Q: The target is Darcynin 1, from Cytophagales: MYTIFVLYQALPAWLSLSRSQREAFFDRKTTPLFARFEQEVQVRLFDAEAFHARFSDVMMISCNDLNQYYVFMEALRDTELFSKPYIEVKEVIVTRENGFKPFGKVGG

The starting antibody Fv is: VH: QVQLVQSGAEVKKPGSSVKVSCKASGGSFSNSVFHWVRQAPGQGLEWIGRIIVYFGFTNYNQKFKGRATITADKSTSTAYMELSSLRSEDTAVYYCARSPFSKVLGLQYWGQGTLVTVSS VL: QIQLTQSPSSLSASVGDRVTITCSASSSIDIVYWYQQKPGKAPKAWIYYTSRLASGVPSRFSGSGSGTDYTLTISSLQPEDFATYYCQQGYEGLYTFGGGTKVEIK

Here is the predicted structure of the unmutated complex.
């Protein structure tokens, strides 16, 4: 299983939106996207602003196939998260859970 | 294990308010969506609204015309639904339901229900 | 806003019968969810993403559909399948349930 940490900063365009505008964006754009990929990826969000100066949040993405992560991220890139933009990715950390499994076996 | 335990039954007079609680255990409270759904005696399920805890984002069934208020308290892992200006037709079992943040369209886990009776 | 109309509202069938429940949307949607509810109990998630069985749901259950027309099918009805079944959608963050279909075993 792969766990990908996407470290990102919320940008002024996002921060200047009203609460209702942020809610509408989430319901219209983000919700359908998460529903489309709910079998391929699991997403968790973490507030990092109090601990780090470079980024405000961490998106933790769990998947069994990096191709699933790739397609999910391409769909996110097609939204205003990236085109306005509302966020800026600062770093992507790709990890493999239990990566010490023996050679010659199907490993996770 | 995810569990949702709701507050006990209530009897209310017309015009008053009720606040139902839903204590959650297991999983990540902040990475959850909480829904409130009611069921009048002999009737079907009716969605009231939901909160996306991480953002505090809410959305409501327009039928409730601002009478419903859904909140979440991260420090106690408890979701709340308050319904004001109660009428006799608000008599129902009120359910909370929970889903992981990334599964926002479903209602995966359900509380035991809270009977609210509105009578004069 | 989107209304879901379930049909039939109730049915009675024998053990072993094939049962089909329909859920029709007032406008096109992408997916529906199904819930099973027994008397006096909270609903249980039953089928998600139109066709995926929730954990512990018997393989005699299946779901299908697209656009405005969705179905839940029980291939061989069993006594424990006595319940009311609800479809649900959440398009654009607004959630609606169908009116329910009560399945009674003769």
């Amino acid at each position: 299983m792969y766990t990908i940490f996407v470290l990102y900063q919320a940008l002024p365009a996002w921060l200047s939106l009203s609460r209702s505008q942020r809610e509408a964006f989430f319901d219209r754009k983000t919700t359908p996207l998460f529903a489309r990929f709910e079998q391929e990826v699991q997403v968790r969000l973490f507030d990092a602003e109090a601990f780090h100066a470079r980024f405000s949040d961490v998106m933790m993405i769990s998947c069994n196939d990096l191709n699933q992560y790739y397609v999910f991220m391409e769909a996110l890139r097609d939204t205003e998260l990236f085109s306005k933009p509302y966020i800026e990715v600062k770093e992507v950390i790709v990890t493999r859970e239990n990566g010490f499994k023996p050679f010659g076996k199907v490993g996770g | 294990q995810v569990q949702l335990v709701q507050s006990g039954a209530e009897v209310k007079k017309p015009g008053s308010s009720v606040k139902v609680s839903c204590k959650a255990s297991g999983g990540s409270f902040s990475n959850s969506v909480f829904h409130w759904v009611r069921q009048a005696p002999g009737q079907g399920l009716e969605w009231i609204g939901r909160i996306i805890v991480y953002f505090g984002f809410t959305n409501y069934n327009q039928k409730f015309k601002g009478r419903a208020t859904i909140t979440a308290d991260k420090s106690t892992s408890t979701a709340y639904m308050e319904l004001s200006s109660l009428r006799s037709e608000d008599t129902a079992v009120y359910y909370c339901a929970r889903s992981p943040f990334s599964k926002v369209l479903g209602l995966q886990y359900w509380g035991q229900g809270t009977l609210v009776t509105v009578s004069s | 806003q989107i209304q879901l109309t379930q049909s039939p509202s109730s049915l009675s069938a024998s053990v072993g019968d094939r049962v089909t429940i329909t859920c029709s949307a007032s406008s096109s949607i992408d997916i529906v969810y199904w819930y099973q509810q027994k008397p006096g109990k909270a609903p249980k998630a039953w089928i998600y993403y139109t066709s995926r069985l929730a954990s512990g749901v018997p393989s005699r259950f299946s779901g299908s559909g697209s656009g405005t027309d969705y179905t839940l099918t029980i291939s061989s009805l069993q006594p424990e399948d006595f319940a009311t079944y609800y479809c649900q959608q959440g398009y654009e963050g607004l959630y609606t349930f169908g009116g329910g279909t009560k399945v009674e075993i003769k």

How does it sit?

A: Every structure and binding effect described here is computed rather than measured. Numbering is sequential along each chain; binder residues are marked heavy or light, and unmarked ones are the target's.

Heavy CDR2 gathers around the helical Phe26 and reaches the strand at Leu45. Heavy CDR3 lies against a hydrophobic patch that includes Phe34 and Val43, while the light chain meets Arg28, Glu38 and Gln39.

Q: What do heavy S28Y and heavy F57R do in the first round?

A: Predicted affinity falls sharply. Heavy Ser28 only grazes Arg44, but heavy Phe57 rests against Arg22, Glu23 and Phe26. The variant cannot be placed reliably; a positive charge beside Arg22 may be unwelcome.

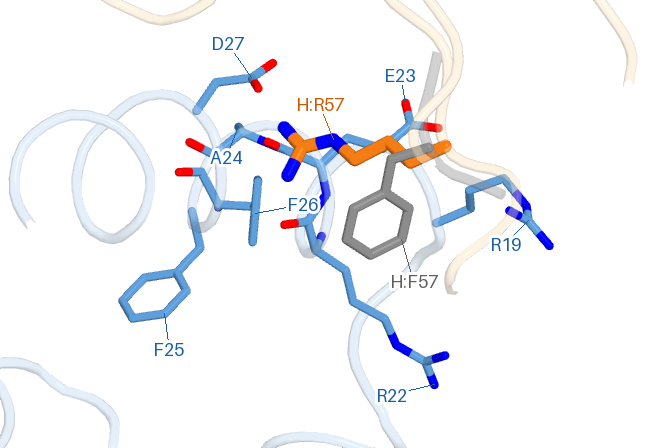
Heavy F57R is overlaid on the earlier pose, old side chain gray and new orange, with target residues including Arg22, Glu23 and Phe26 in blue. Each close-up shows one of several predicted models, with close polar atoms joined by dashes; some don't hold up in repeat predictions, and the text doesn't count them.

Q: And heavy K103S with light E92D?

A: That is a large predicted loss, with no dependable pose. Heavy Lys103 brushes Glu38 and light Glu92 leans on Arg28, so shorter side chains might fall short of both.

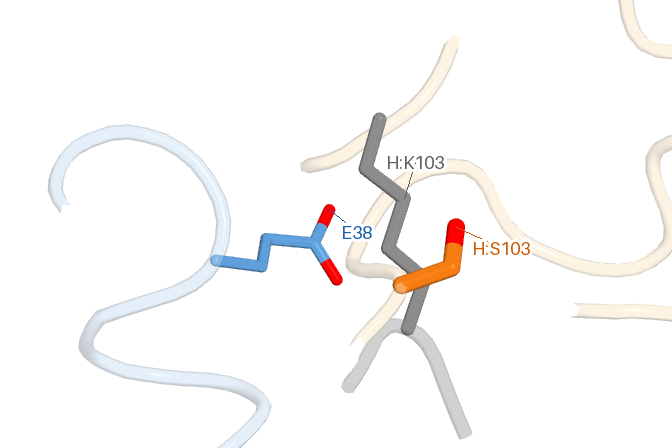
Heavy K103S is overlaid on the earlier pose near Glu38.

Q: What about heavy N31S with heavy Y54F?

A: Predicted binding is much weaker, and the placement uncertain. Heavy Asn31 touches Arg44 and hydrogen-bonds to the Leu45 backbone. Heavy Tyr54 hydrogen-bonds to Asp57 and the backbone of Phe46 and Asp47, and phenylalanine lacks the hydroxyl for that. Either swap could be responsible.

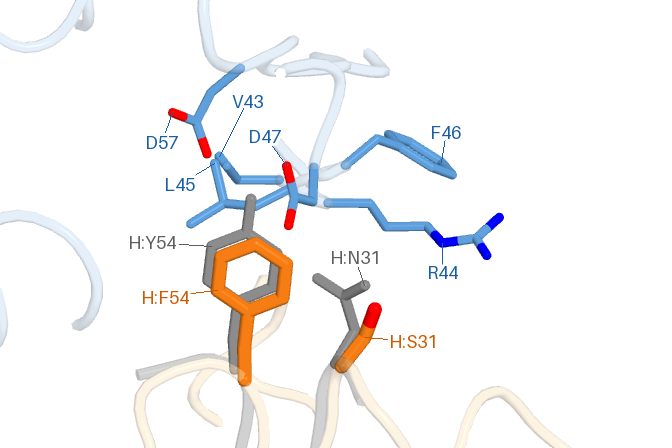
Heavy Y54F and N31S are overlaid on the earlier pose near Arg44, Leu45, Asp47 and Asp57.

Q: Heavy G56W with light R52F?

A: This is expected to be a far weaker binder. Heavy Gly56 hydrogen-bonds through its backbone to Arg19, and light Arg52 skims Gln39. No clear pose emerges, though tryptophan may distort a loop shape that glycine permits.

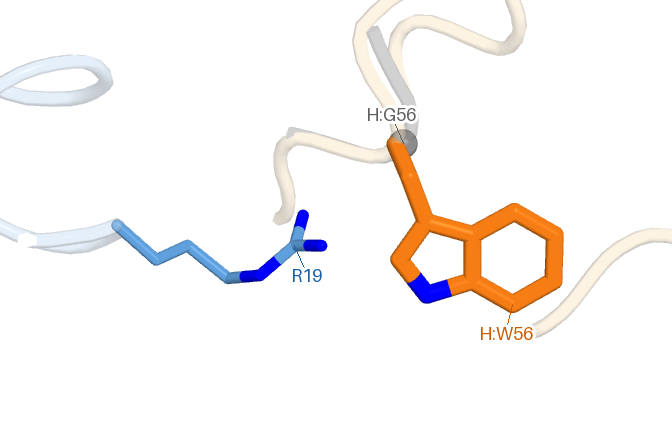
Heavy G56W is overlaid on the earlier pose beside Arg19.

Q: How do heavy Y54F and heavy F57I fare?

A: Together they are predicted to diminish binding greatly. They remove the hydroxyl facing Asp57 and the ring against Arg22, Glu23 and Phe26. Both plausibly matter, but the new contacts are unresolved.

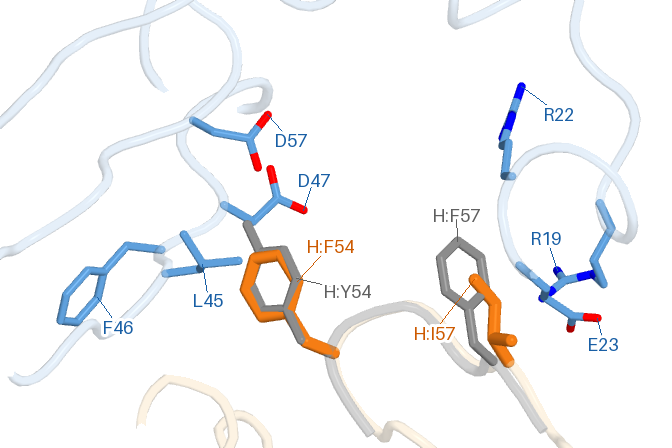
Heavy F57I and Y54F are overlaid on the earlier pose near Arg22, Glu23 and Asp57.

Q: And heavy I52V with light G93L?

A: Predicted affinity falls steeply, leaving no trustworthy pose. Heavy Ile52 touches Phe26, and light Gly93 just reaches Asp27. Valine may leave a gap, while leucine may crowd an acidic residue.

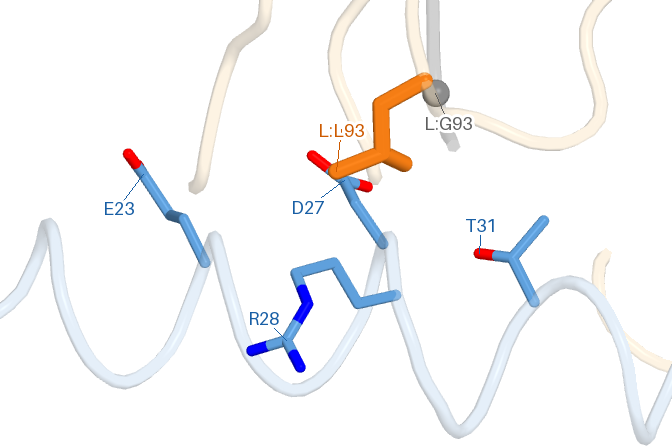
Light G93L is overlaid on the earlier pose near Asp27 and Arg28.

Q: What about heavy R50K with heavy G106R?

A: Predicted affinity rises, and this becomes the current lead. Heavy Lys50 keeps the arginine's salt bridge to Asp27. Where glycine makes no lasting contact, heavy Arg106 forms a salt bridge with Glu38, a plausible but unisolated source of the gain. Heavy Lys103 also settles against Glu38, heavy Ser102 trades Gln42 for Phe34, and light Tyr48 leaves Gln39.

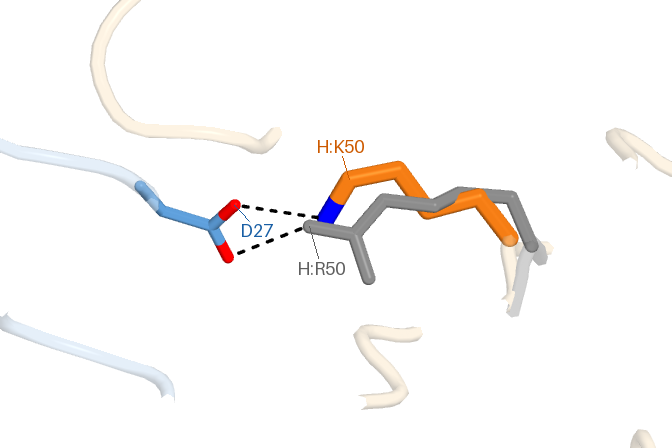
Heavy R50K is shown with Asp27.

Q: Heavy Y54F with light Y33D?

A: Against the current lead, predicted binding is far weaker, and the pose is unclear. Heavy Tyr54 loses its hydroxyl, and light Tyr33, which hydrogen-bonds to Glu38, becomes an acid that may repel it.

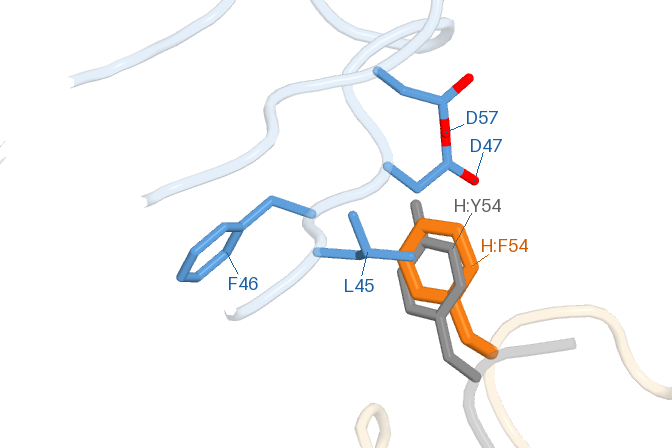
Heavy Y54F is shown with Leu45, Phe46, Asp47 and Asp57.

Q: How about heavy F55L with heavy K103R?

A: The predicted loss is large. Heavy Phe55 spans Phe26 and Leu45, whereas leucine reaches only Phe26. Heavy Arg103 stays against Glu38 and adds a hydrogen bond to its backbone, which may not offset the lost packing.

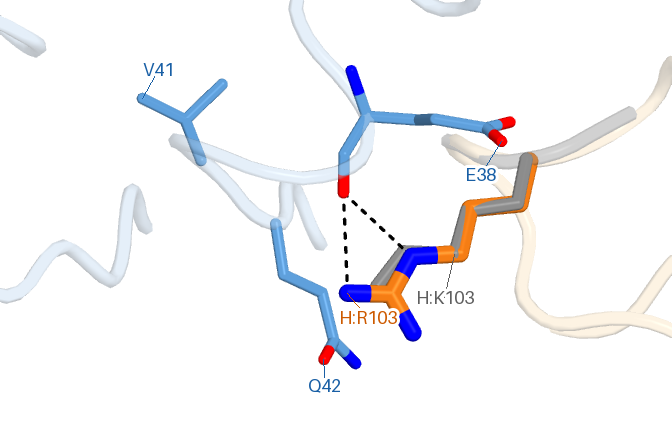
Heavy K103R is shown with Glu38, Val41 and Gln42.

Q: And heavy N31T with heavy F101L?

A: Predicted affinity falls a long way, with no reliable placement. Heavy Phe101 nestles among Phe26, Phe34, Val43 and Leu45, a space leucine may underfill. Threonine may also miss heavy Asn31's bond to the Leu45 backbone.

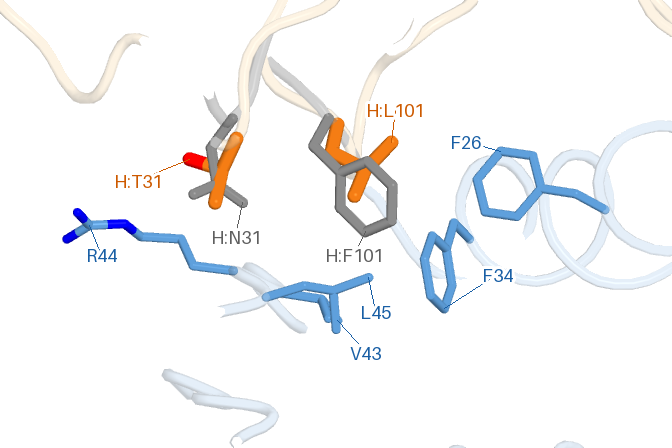
Heavy F101L and N31T are shown with Phe26, Phe34, Val43, Arg44 and Leu45.

Q: What does heavy F57Y do alone?

A: It is predicted to diminish binding severely. Heavy Phe57's seat against Arg22, Glu23 and Phe26 may have no room for a hydroxyl, though without a firm pose the cause stays open.

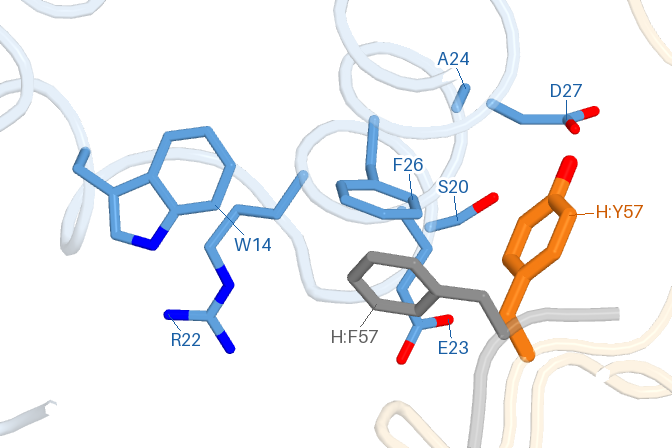
Heavy F57Y is shown with Trp14, Arg22, Glu23 and Phe26.

Q: Heavy L105F with light E92K?

A: That variant is expected to be a much weaker binder, of uncertain orientation. Heavy Leu105 fits against Thr31 and Ala35, where a ring may be too bulky. Light Glu92 has a salt bridge to Arg28 in the current lead, and lysine could bring repulsion instead.

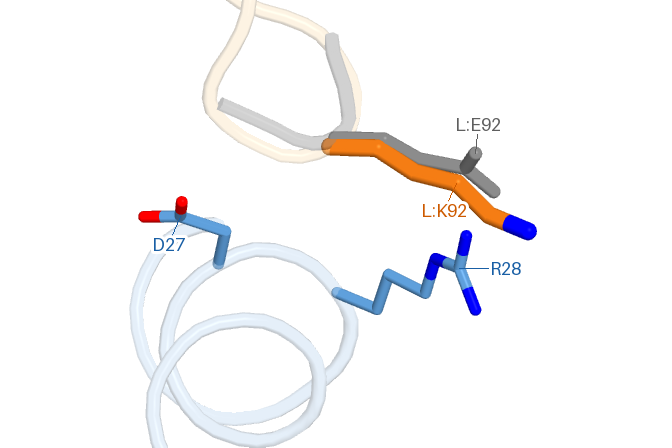
Light E92K is overlaid on the earlier pose near Asp27 and Arg28.

Q: What about heavy R106Y with light Y33R?

A: Predicted binding is far weaker. Both original residues hold Glu38, heavy Arg106 by a salt bridge and light Tyr33 by a hydrogen bond. The new arrangement is unresolved, but their roles seem not to be interchangeable.

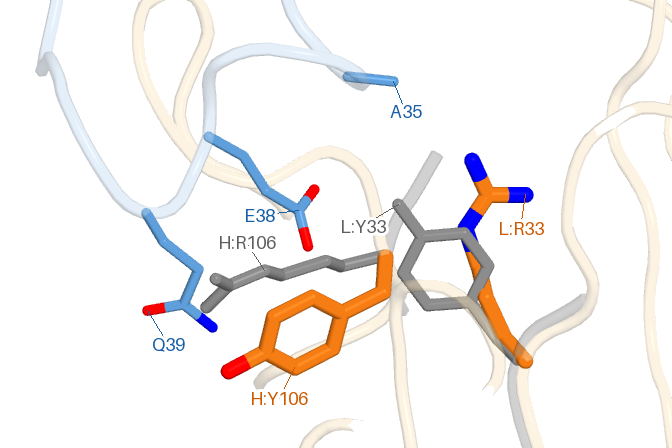
Light Y33R and heavy R106Y are overlaid on the earlier pose near Ala35, Glu38 and Gln39.

Q: And heavy I52L with light I31E?

A: They bring a large predicted loss. Heavy Leu52 still touches Phe26, and light Glu31 grazes Ala35 as isoleucine does. Light Tyr33 loses its hydrogen bond to Glu38, while light Arg52 gains a salt bridge there and heavy Tyr54 closes against Asp47. These mixed changes don't explain the result.

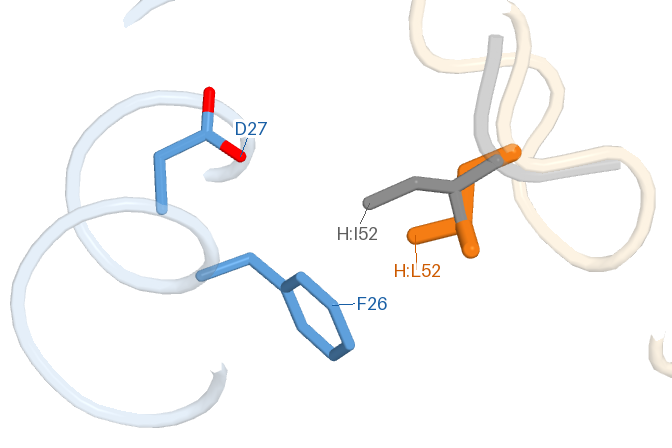
Heavy I52L is shown with Phe26 and Asp27.

Q: How do light I31A and light E92N fare?

A: They are predicted to boost binding, and both join the current lead. Light Ala31 gives up a marginal touch on Ala35, and light Asn92 stays against Arg28 without the salt bridge. Heavy Ser102 regains Gln42, but the contacts offer no clear explanation.

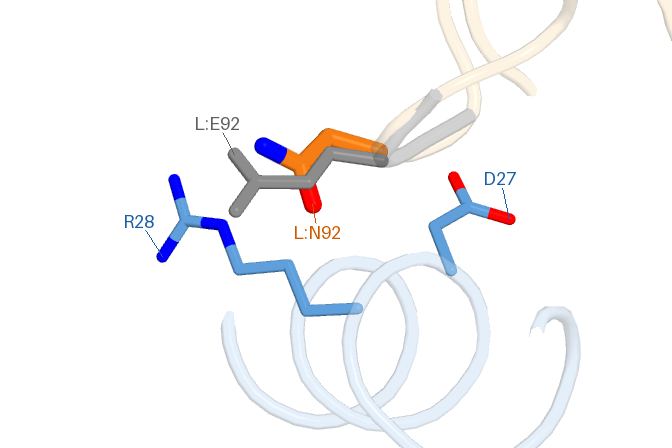
Light E92N is shown with Asp27 and Arg28.

Q: What does heavy V104P do alone?

A: Predicted binding is stronger, so the swap is kept. Valine touches Thr31; proline also reaches Phe34, and heavy Arg106 gains a hydrogen bond to Gln39. The ring probably fits the helix more closely and may steady the loop.

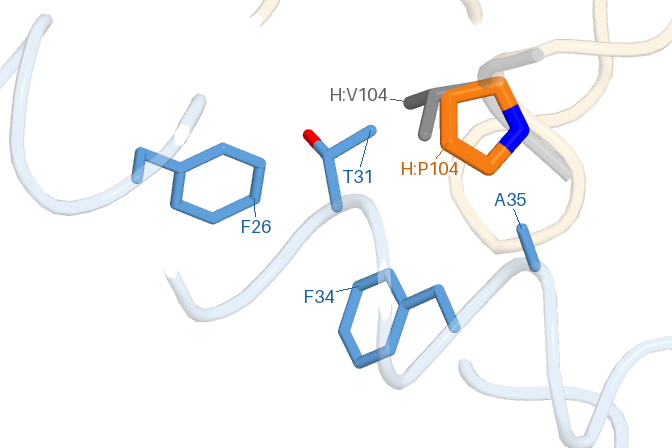
Heavy V104P is shown with Phe26, Thr31, Phe34 and Ala35.

Q: And heavy Y54K with heavy P104I?

A: Predicted affinity falls sharply. Heavy Lys54 keeps Leu45 and forms a salt bridge with Asp47, but loses tyrosine's hydrogen bonds and its contact with Phe46. Heavy Ile104 keeps Thr31 but not Phe34. Heavy Phe101 also loses Val43, and heavy Arg106 its bond to Gln39. The new charge pair apparently cannot compensate.

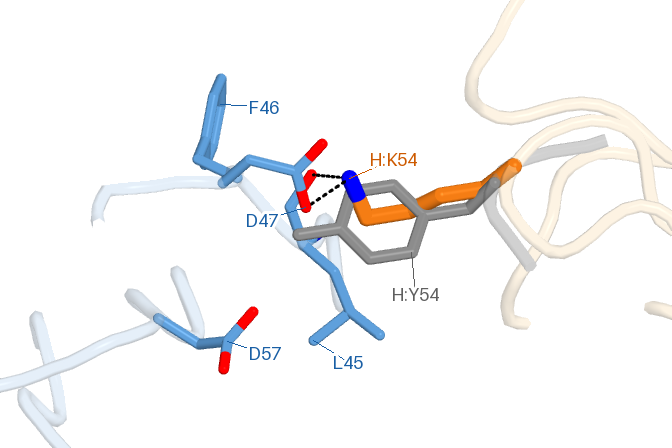
Heavy Y54K is shown with Leu45, Phe46, Asp47 and Asp57.

Q: Which design comes out best overall?

A: The one carrying heavy R50K, V104P and G106R with light I31A and E92N. Its interface is modelled with confidence, and it is expected to be a far stronger binder than the start.

Its sequence is: VH: QVQLVQSGAEVKKPGSSVKVSCKASGGSFSNSVFHWVRQAPGQGLEWIGKIIVYFGFTNYNQKFKGRATITADKSTSTAYMELSSLRSEDTAVYYCARSPFSKPLRLQYWGQGTLVTVSS VL: QIQLTQSPSSLSASVGDRVTITCSASSSIDAVYWYQQKPGKAPKAWIYYTSRLASGVPSRFSGSGSGTDYTLTISSLQPEDFATYYCQQGYNGLYTFGGGTKVEIK

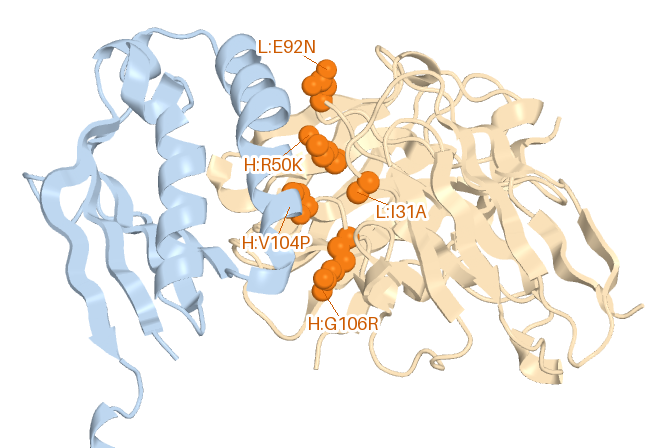
The final complex shows the target in pale blue and the binder in pale orange, with side chains that differ from the start as orange spheres.

Q: So what does this target want from a binder?

A: The predictions favor a closely fitted hydrophobic core: heavy Ile52, Phe55, Phe57 and Phe101 around Phe26, with heavy Pro104 against Thr31 and Phe34. Along the strand, they favor hydrogen bonding from heavy Asn31 and Tyr54. The target's acids suit basic or polar partners, heavy Lys50 for Asp27, and heavy Arg106 and light Tyr33 for Glu38. At the rim, small light Ala31 and neutral light Asn92 suffice.

They argue against a hydroxyl on heavy Phe57. Less certainly, because those swaps come in pairs, they also disfavor shrinking the core aromatics, replacing heavy Tyr54, adding bulk at heavy Gly56 or light Gly93, and placing like charges opposite Glu38 or Arg28.